The starting design was a nanobody that sat against the strands of the large ribosomal subunit protein bL21 from the FCB group of bacteria.

Target sequence: MYAIVEIAGQQFKVEKDQNLFVHRLNAHNEGESLSFDKVLLVDNGGNVKVGTPTVEGAKVTATVLEHLKGDKVIVFKKKRRKGYQKQNGHRQQFTKIKIDGITA

Starting nanobody, numbered sequentially: QVQLQESGGGLVQAGGSLRLSCAVSGINAKIELAYWYRQAPGKQRELVAIILPDDEIYYADSAKGRFTISRDNTKNTVYLQMDNLKPEDTAVYYCNALIGVLVYWGQGTQVTVSS

This is the structural model for those sequences.
């Protein structure tokens, strides 16, 4: 069972017990339980619900594991050449979350 | 790095057809599922069509019977065939591809349908 859910402006495929790095969730503390209702799609073993624009009544629950400061968020790519933007002078801020479940 | 290249947009008369293409390139970039959104000026984005990993297809009501989503996994490319176009189909069309756990978007391609 998986869902496509929008979290902090990005869309993710999520499954139960998955860890994700999302843009910083400033309003929430480590250990806090969250619910995301911008669910675009739920696929439960072939039983697919598609949102118009979201799947009504669907939600993804998660727990905040860790807020990460930008100096430890490293863009893991071997991109070289000029034009590669290392960091743009702002530190990238992320929140690590664990997906607790998908309710559809 | 994953890159999406959309093409096939342009100006077309009402009743005409366009075929949008979305080529995905990058190291081992495998499309697991894909979908097209569109956004007209001043409106929220709207889902047009989805193609799932098992090739099951869903269309928005506005697209049913006129639009066809398809893909060619050997070319890592997604298509949107748009027939019987109407002025209300005017929008920027965005290809969206799930690769790994993240959905990637292209820059969009403009479709303009004149009456």
């Amino acid at each position: 069972m998986y869902a496509i859910v929008e979290i902090a402006g990005q869309q993710f495929k999520v499954e139960k017990d998955q860890n994700l790095f999302v843009h910083r969730l400033n309003a929430h503390n480590e250990g806090e339980s969250l619910s995301f209702d911008k669910v675009l799609l739920v696929d439960n073993g072939g039983n697919v619900k598609v949102g118009t624009p979201t799947v009504e009544g669907a939600k993804v629950t998660a727990t905040v594991l860790e807020h990460l400061k930008g100096d430890k968020v490293i863009v893991f790519k071997k991109k070289r050449r000029k034009g590669y933007q290392k960091q743009n002078g702002h530190r990238q801020q992320f929140t690590k979350i664990k997906i607790d479940g998908i309710t559809a | 790095q994953v890159q999406l290249q959309e093409s096939g947009g342009g100006l077309v008369q009402a009743g005409g057809s366009l075929r949008l293409s979305c080529a995905v390139s990058g190291i081992n970039a495998k499309i697991e599922l894909a979908y097209w959104y569109r956004q007209a000026p001043g409106k929220q984005r709207e889902l047009v069509a989805i193609i799932l990993p098992d090739d099951e297809i869903y269309y928005a009501d506005s697209a049913k019977g006129r639009f066809t989503i398809s893909r060619d996994n050997t070319k890592n490319t997604v298509y949107l065939q748009m027939d019987n176009l109407k002025p209300e189909d005017t929008a920027v069309y965005y290809c969206n591809a799930l690769i790994g756990v993240l959905v990637y978007w292209g820059q969009g391609t403009q479709v303009t349908v004149s009456s």

The binder's CDR3 paired with a target strand through backbone hydrogen bonds, V101 to K13 and V103 to Q11, while its L98 rested on K13 and its L102 on Q10 and F12. In CDR2, I50, L52 and Y58 covered a hydrophobic patch formed by target L41, V48 and V50. From CDR1, E32 made a salt bridge with target K13 and Y35 a hydrogen bond to target Q11.

Every structure and binding effect here was computed, and none was measured. Each mutant was made from the best design so far, the incumbent, and compared with it.

The L98N form of the binder was predicted to grip the target far less tightly. The CDR3 leucine had lain against target K13, and with asparagine no reliable pose emerged. A lysine's stem is hydrocarbon, so a polar amide was probably a poor partner for it.

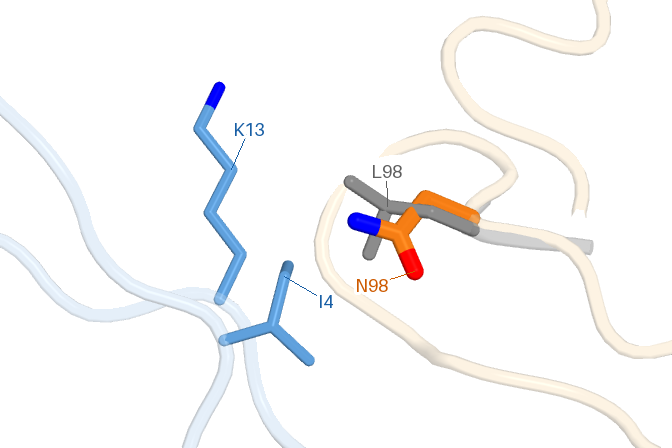
L98N near target I4 and K13, overlaid on the earlier pose, with the old side chain gray, the new one orange and target residues blue. Throughout, dashed lines are the polar contacts of just the one model drawn; the discussion ignores those that don't recur across predictions.

All told, the L98R variant was expected to bind much more weakly, and its placement was uncertain. Arginine would have put a positive charge beside target K13. Together with L98N, this suggested that the position favored a nonpolar side chain.

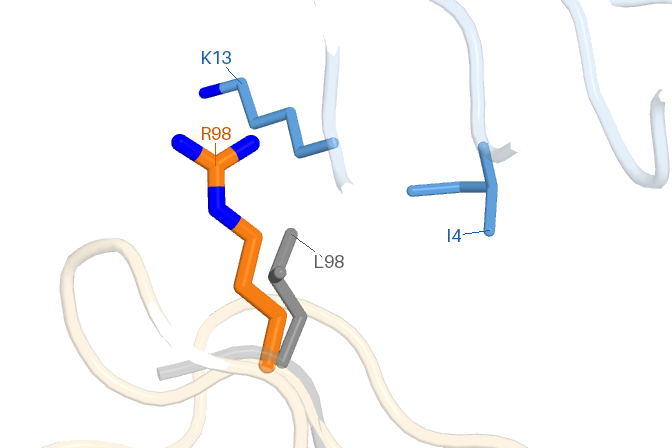
L98R near target I4 and K13, overlaid on the earlier pose.

When introduced into CDR2, L52V severely impaired predicted binding. The leucine had leaned on target V48, whereas the mutant had no dependable pose. Valine is also hydrophobic but shorter, and may have lacked the reach.

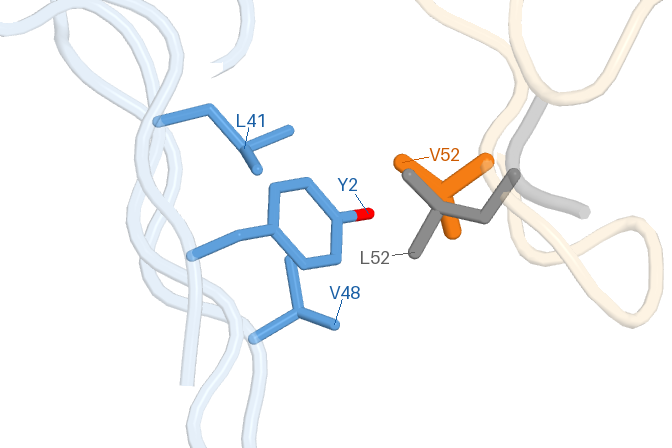
L52V with target Y2, L41 and V48.

The L52Y form had a far looser computed grip. Tyrosine offered more bulk than the leucine on target V48, yet the binder could not be placed with confidence. Size alone was apparently not enough, and no new contacts were available to explain why.

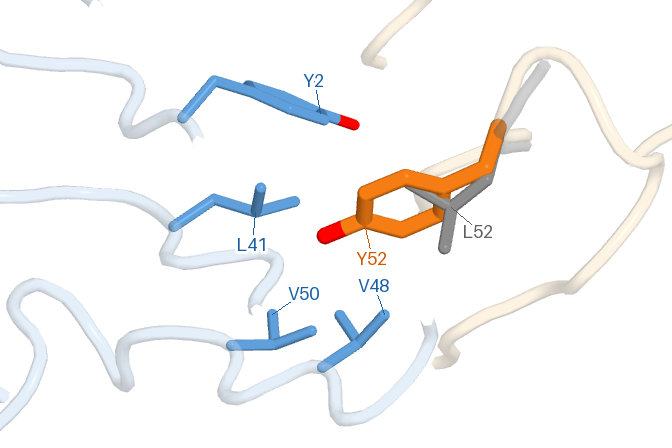
L52Y near target Y2, L41, V48 and V50, overlaid on the earlier pose.

Overall, the Y35F variant was predicted to bind more weakly. Removing the hydroxyl cost this CDR1 residue its hydrogen bond to target Q11, and the remaining ring only grazed target I4. The binder's W105 now packed against Q11 and hydrogen-bonded to it. A ring stripped of its polar tip seemed to contribute little here.

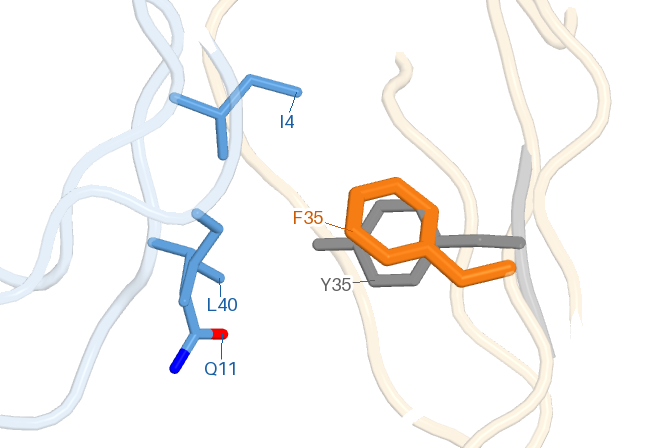
Y35F with target I4, Q11 and L40.

Placed in CDR2, E56K improved predicted binding, and this mutant became the incumbent. The glutamate had made no lasting contact, while the lysine brushed target G46. So light a touch explained little, although the charge reversal may have suited a stretch of the target that includes the acidic D43.

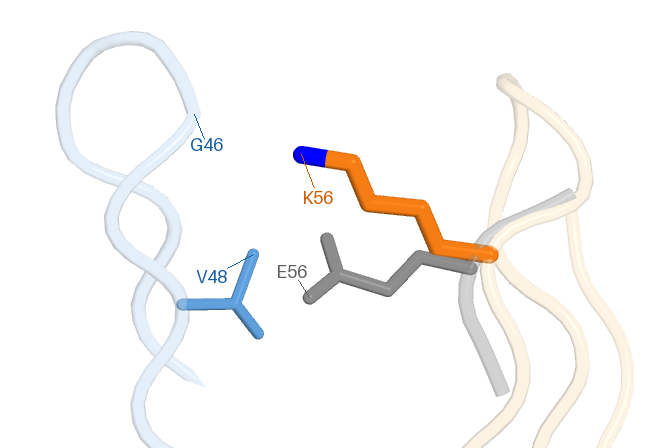
E56K with target G46 and V48.

The L33N form was modelled as holding the target much less tightly. The CDR1 leucine had sat against target I4, and asparagine left the pose unresolved. An amide cannot hydrogen-bond to an isoleucine side chain, so burying it there was probably costly.

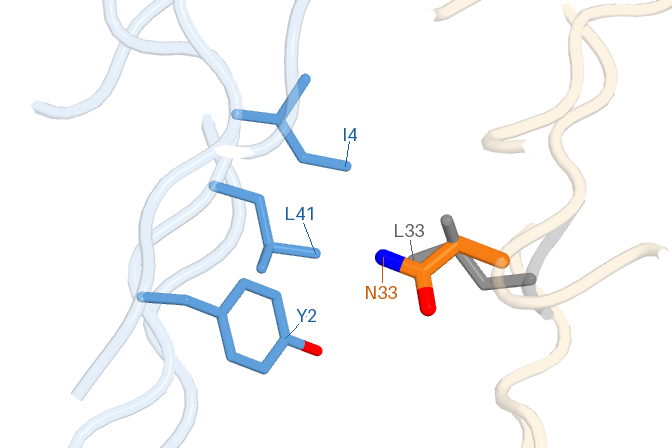
L33N near target Y2, I4 and L41, overlaid on the earlier pose.

Taken together, L52M, Y58A and V101Y gave far weaker predicted binding. They altered the residues lying on target V48 and V50 and the one paired with the backbone of K13. Alanine gave up a whole ring's packing surface, but with no trustworthy pose, no single edit could be blamed.

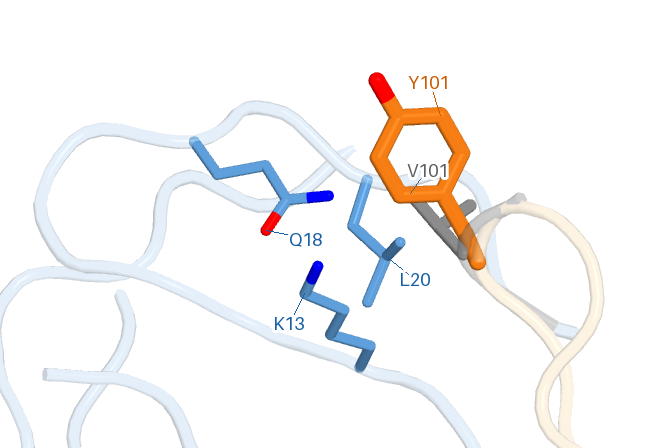
V101Y with target K13, Q18 and L20.

When combined in this binder, L33W and N96L greatly impaired computed binding. L33 had packed against target I4, and N96 in CDR3 had just reached target Q11. The mutant found no convincing pose. Tryptophan might have crowded I4, or leucine might have suited the polar Q11 poorly.

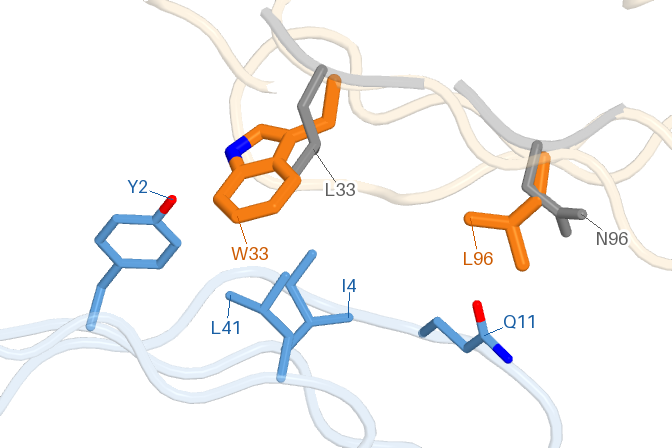
L33W and N96L near target Y2, I4, Q11 and L41, overlaid on the earlier pose.

The Y58I form was predicted to grip about as tightly as the incumbent, which stayed in place. The tyrosine had been resting on target V50, and isoleucine covered both V48 and V50, although the binder's E32 lost its salt bridge to K13. An aliphatic side chain apparently served this patch as well as a ring.

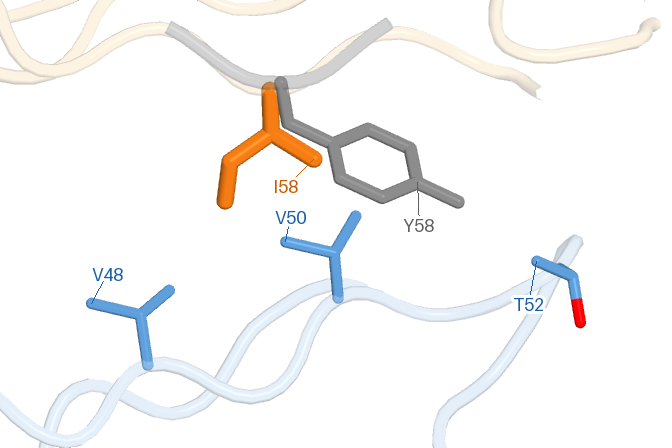
Y58I with target V48, V50 and T52.

On balance, the P53H and L102F variant was expected to bind far more weakly. The CDR2 proline had skimmed target Y2, and the CDR3 leucine had lain across Q10 and F12. No firm pose remained to show whether losing proline's rigidity or adding bulk mattered more.

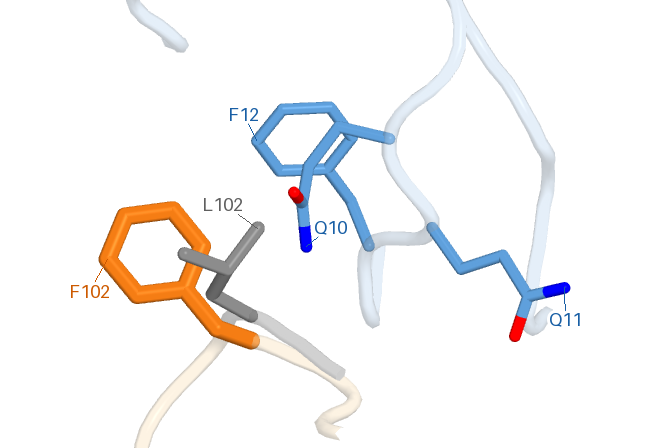
L102F with target Q10, Q11 and F12.

Introduced together, Y35W and L102F sharply impaired predicted binding and left the pose in doubt. Tryptophan replaced the tyrosine bonded to target Q11, and phenylalanine again replaced the leucine on Q10 and F12. The recurrence cast suspicion on L102F, but it was never tried alone.

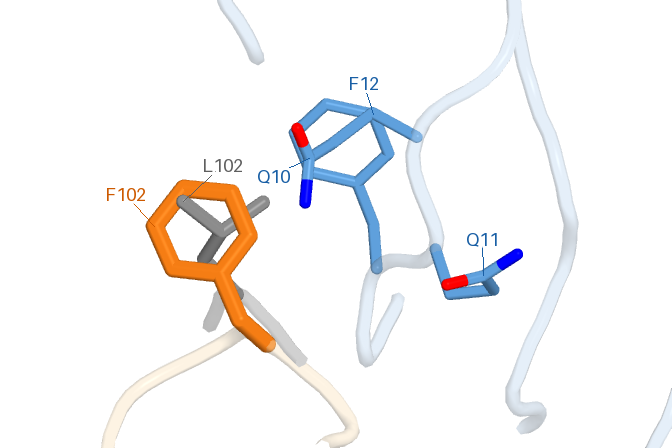
L102F with target Q10, Q11 and F12.

The form carrying N28D and Y35T had a tighter predicted grip and became the incumbent, retaining K56. Position 28 in CDR1 made no stable contact before or after. Threonine gave up the tyrosine's hydrogen bond to target Q11, and the salt bridge from E32 to K13 vanished too. These losses did not explain the gain, and neither edit could be credited separately, but both bonds appeared dispensable.

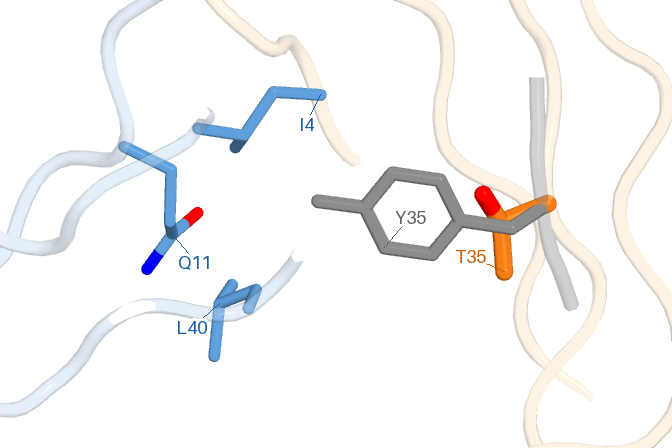
Y35T with target I4, Q11 and L40.

All told, L33N, repeated on the new incumbent, gave much weaker computed binding. Where leucine had packed against target I4, asparagine made only glancing contact with Y2, I4 and L41. The salt bridge from the binder's E32 to K13 returned, but apparently could not make up for the lost hydrophobic packing.

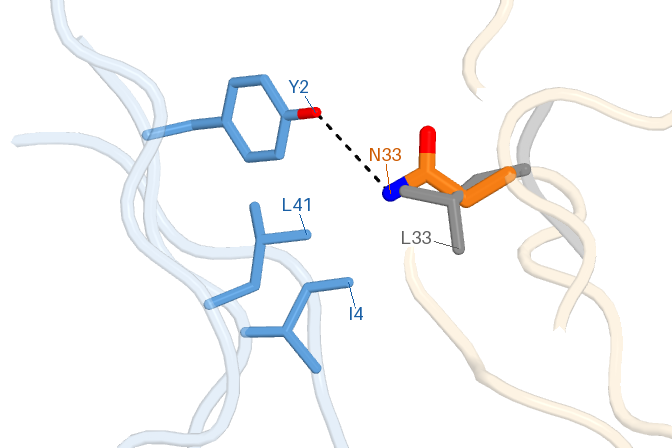
L33N with target Y2, I4 and L41.

In combination, Y58W, V101L and V103R were predicted to impair binding severely, and no credible pose emerged. Y58 had covered target V48 and V50, while the two valines had paired with K13 and Q11. Backbone bonds need no particular side chain, but valine favors strand geometry, so replacing both may have unsettled CDR3.

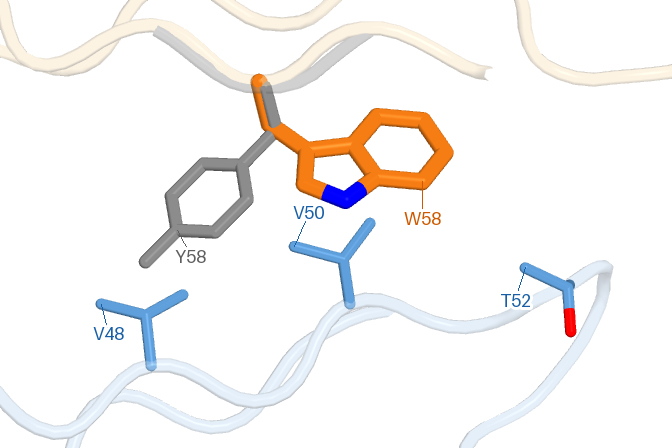
Y58W near target V48, V50 and T52, overlaid on the earlier pose.

The form with L33V, Y58M and V101T was expected to grip far less tightly. These edits shortened the side chain on target I4, swapped the ring on V48 and V50 for a flexible chain, and added a hydroxyl near K13. The pose was too uncertain to separate their effects.

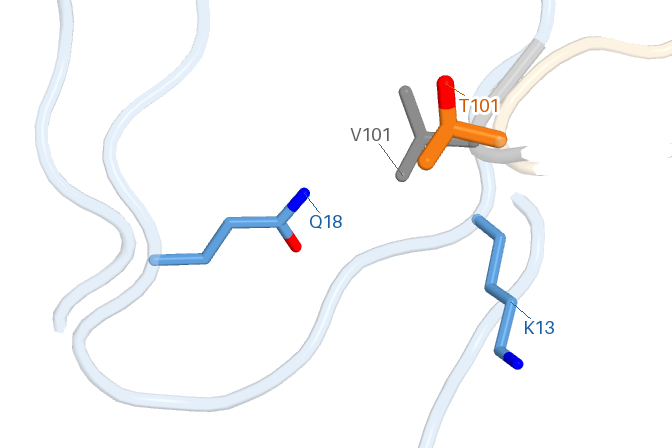
V101T with target K13 and Q18.

Overall, the Y58G and V101F variant had far weaker modelled binding and no settled pose. Glycine left no side chain to cover target V48 and V50, while phenylalanine enlarged the residue paired with K13. Either could have been responsible.

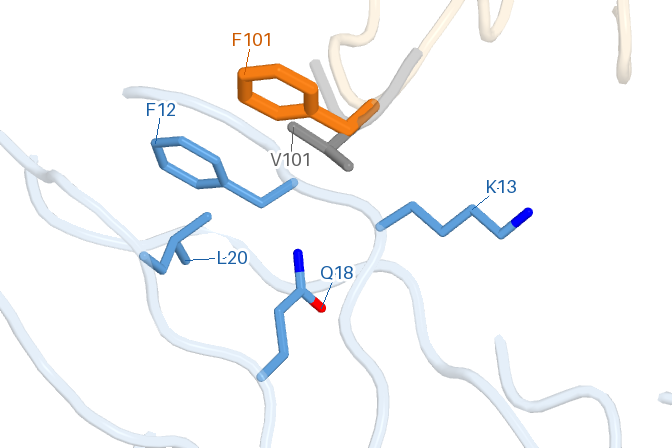
V101F with target F12, K13, Q18 and L20.

When introduced into CDR2 together, L52W, D55G and Y58I improved predicted binding, and this mutant became the incumbent. Tryptophan kept the leucine's contact with target V48, extended it to L41 and hydrogen-bonded to Y2. Position 55 stayed clear of the target, and I58 rested on V48 alone, where tyrosine had also covered V50. An indole offers both a broad nonpolar face and a hydrogen-bond donor, making W52 a plausible contributor, though no mutant isolated it.

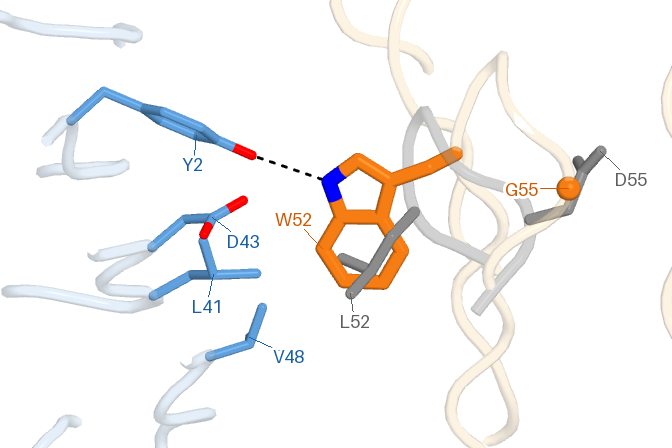
L52W and D55G with target Y2, L41, D43 and V48.

That mutant was the best design overall. It carried N28D, Y35T, L52W, D55G, E56K and Y58I, and was predicted to bind far better than the start, in a confidently modelled pose.

Final sequence: QVQLQESGGGLVQAGGSLRLSCAVSGIDAKIELATWYRQAPGKQRELVAIIWPDGKIIYADSAKGRFTISRDNTKNTVYLQMDNLKPEDTAVYYCNALIGVLVYWGQGTQVTVSS

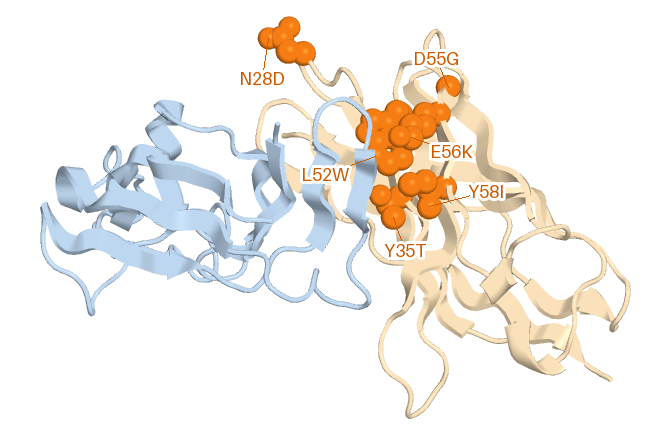
The final complex, with the target pale blue, the binder pale orange and the side chains that differ from the start as orange spheres.

The predictions favored a binder that paired with the target's strand at Q11 and K13. In the final design, V101 and V103 made those backbone bonds and also packed against target L20 and I4, respectively. Beside them, L98 lay on K13, L102 covered Q10 and F12, and the framework residue W105 hydrogen-bonded to Q11.

On the target's L41, V48 and V50 patch, the predictions favored hydrophobic cover from I50, W52 and I58, bordered by hydrogen bonds from W52 to target Y2 and from K56 to the backbone of target G46. Leucine was preferred at binder position 33, whereas the salt bridge to K13 and the tyrosine at 35 could be spared.

The predictions argued against asparagine at 33, asparagine or arginine at 98, valine or tyrosine at 52, and phenylalanine at 35. Replacing V101, L102 or V103, or shrinking position 58 to alanine or glycine, also looked risky, although those edits were only seen alongside others.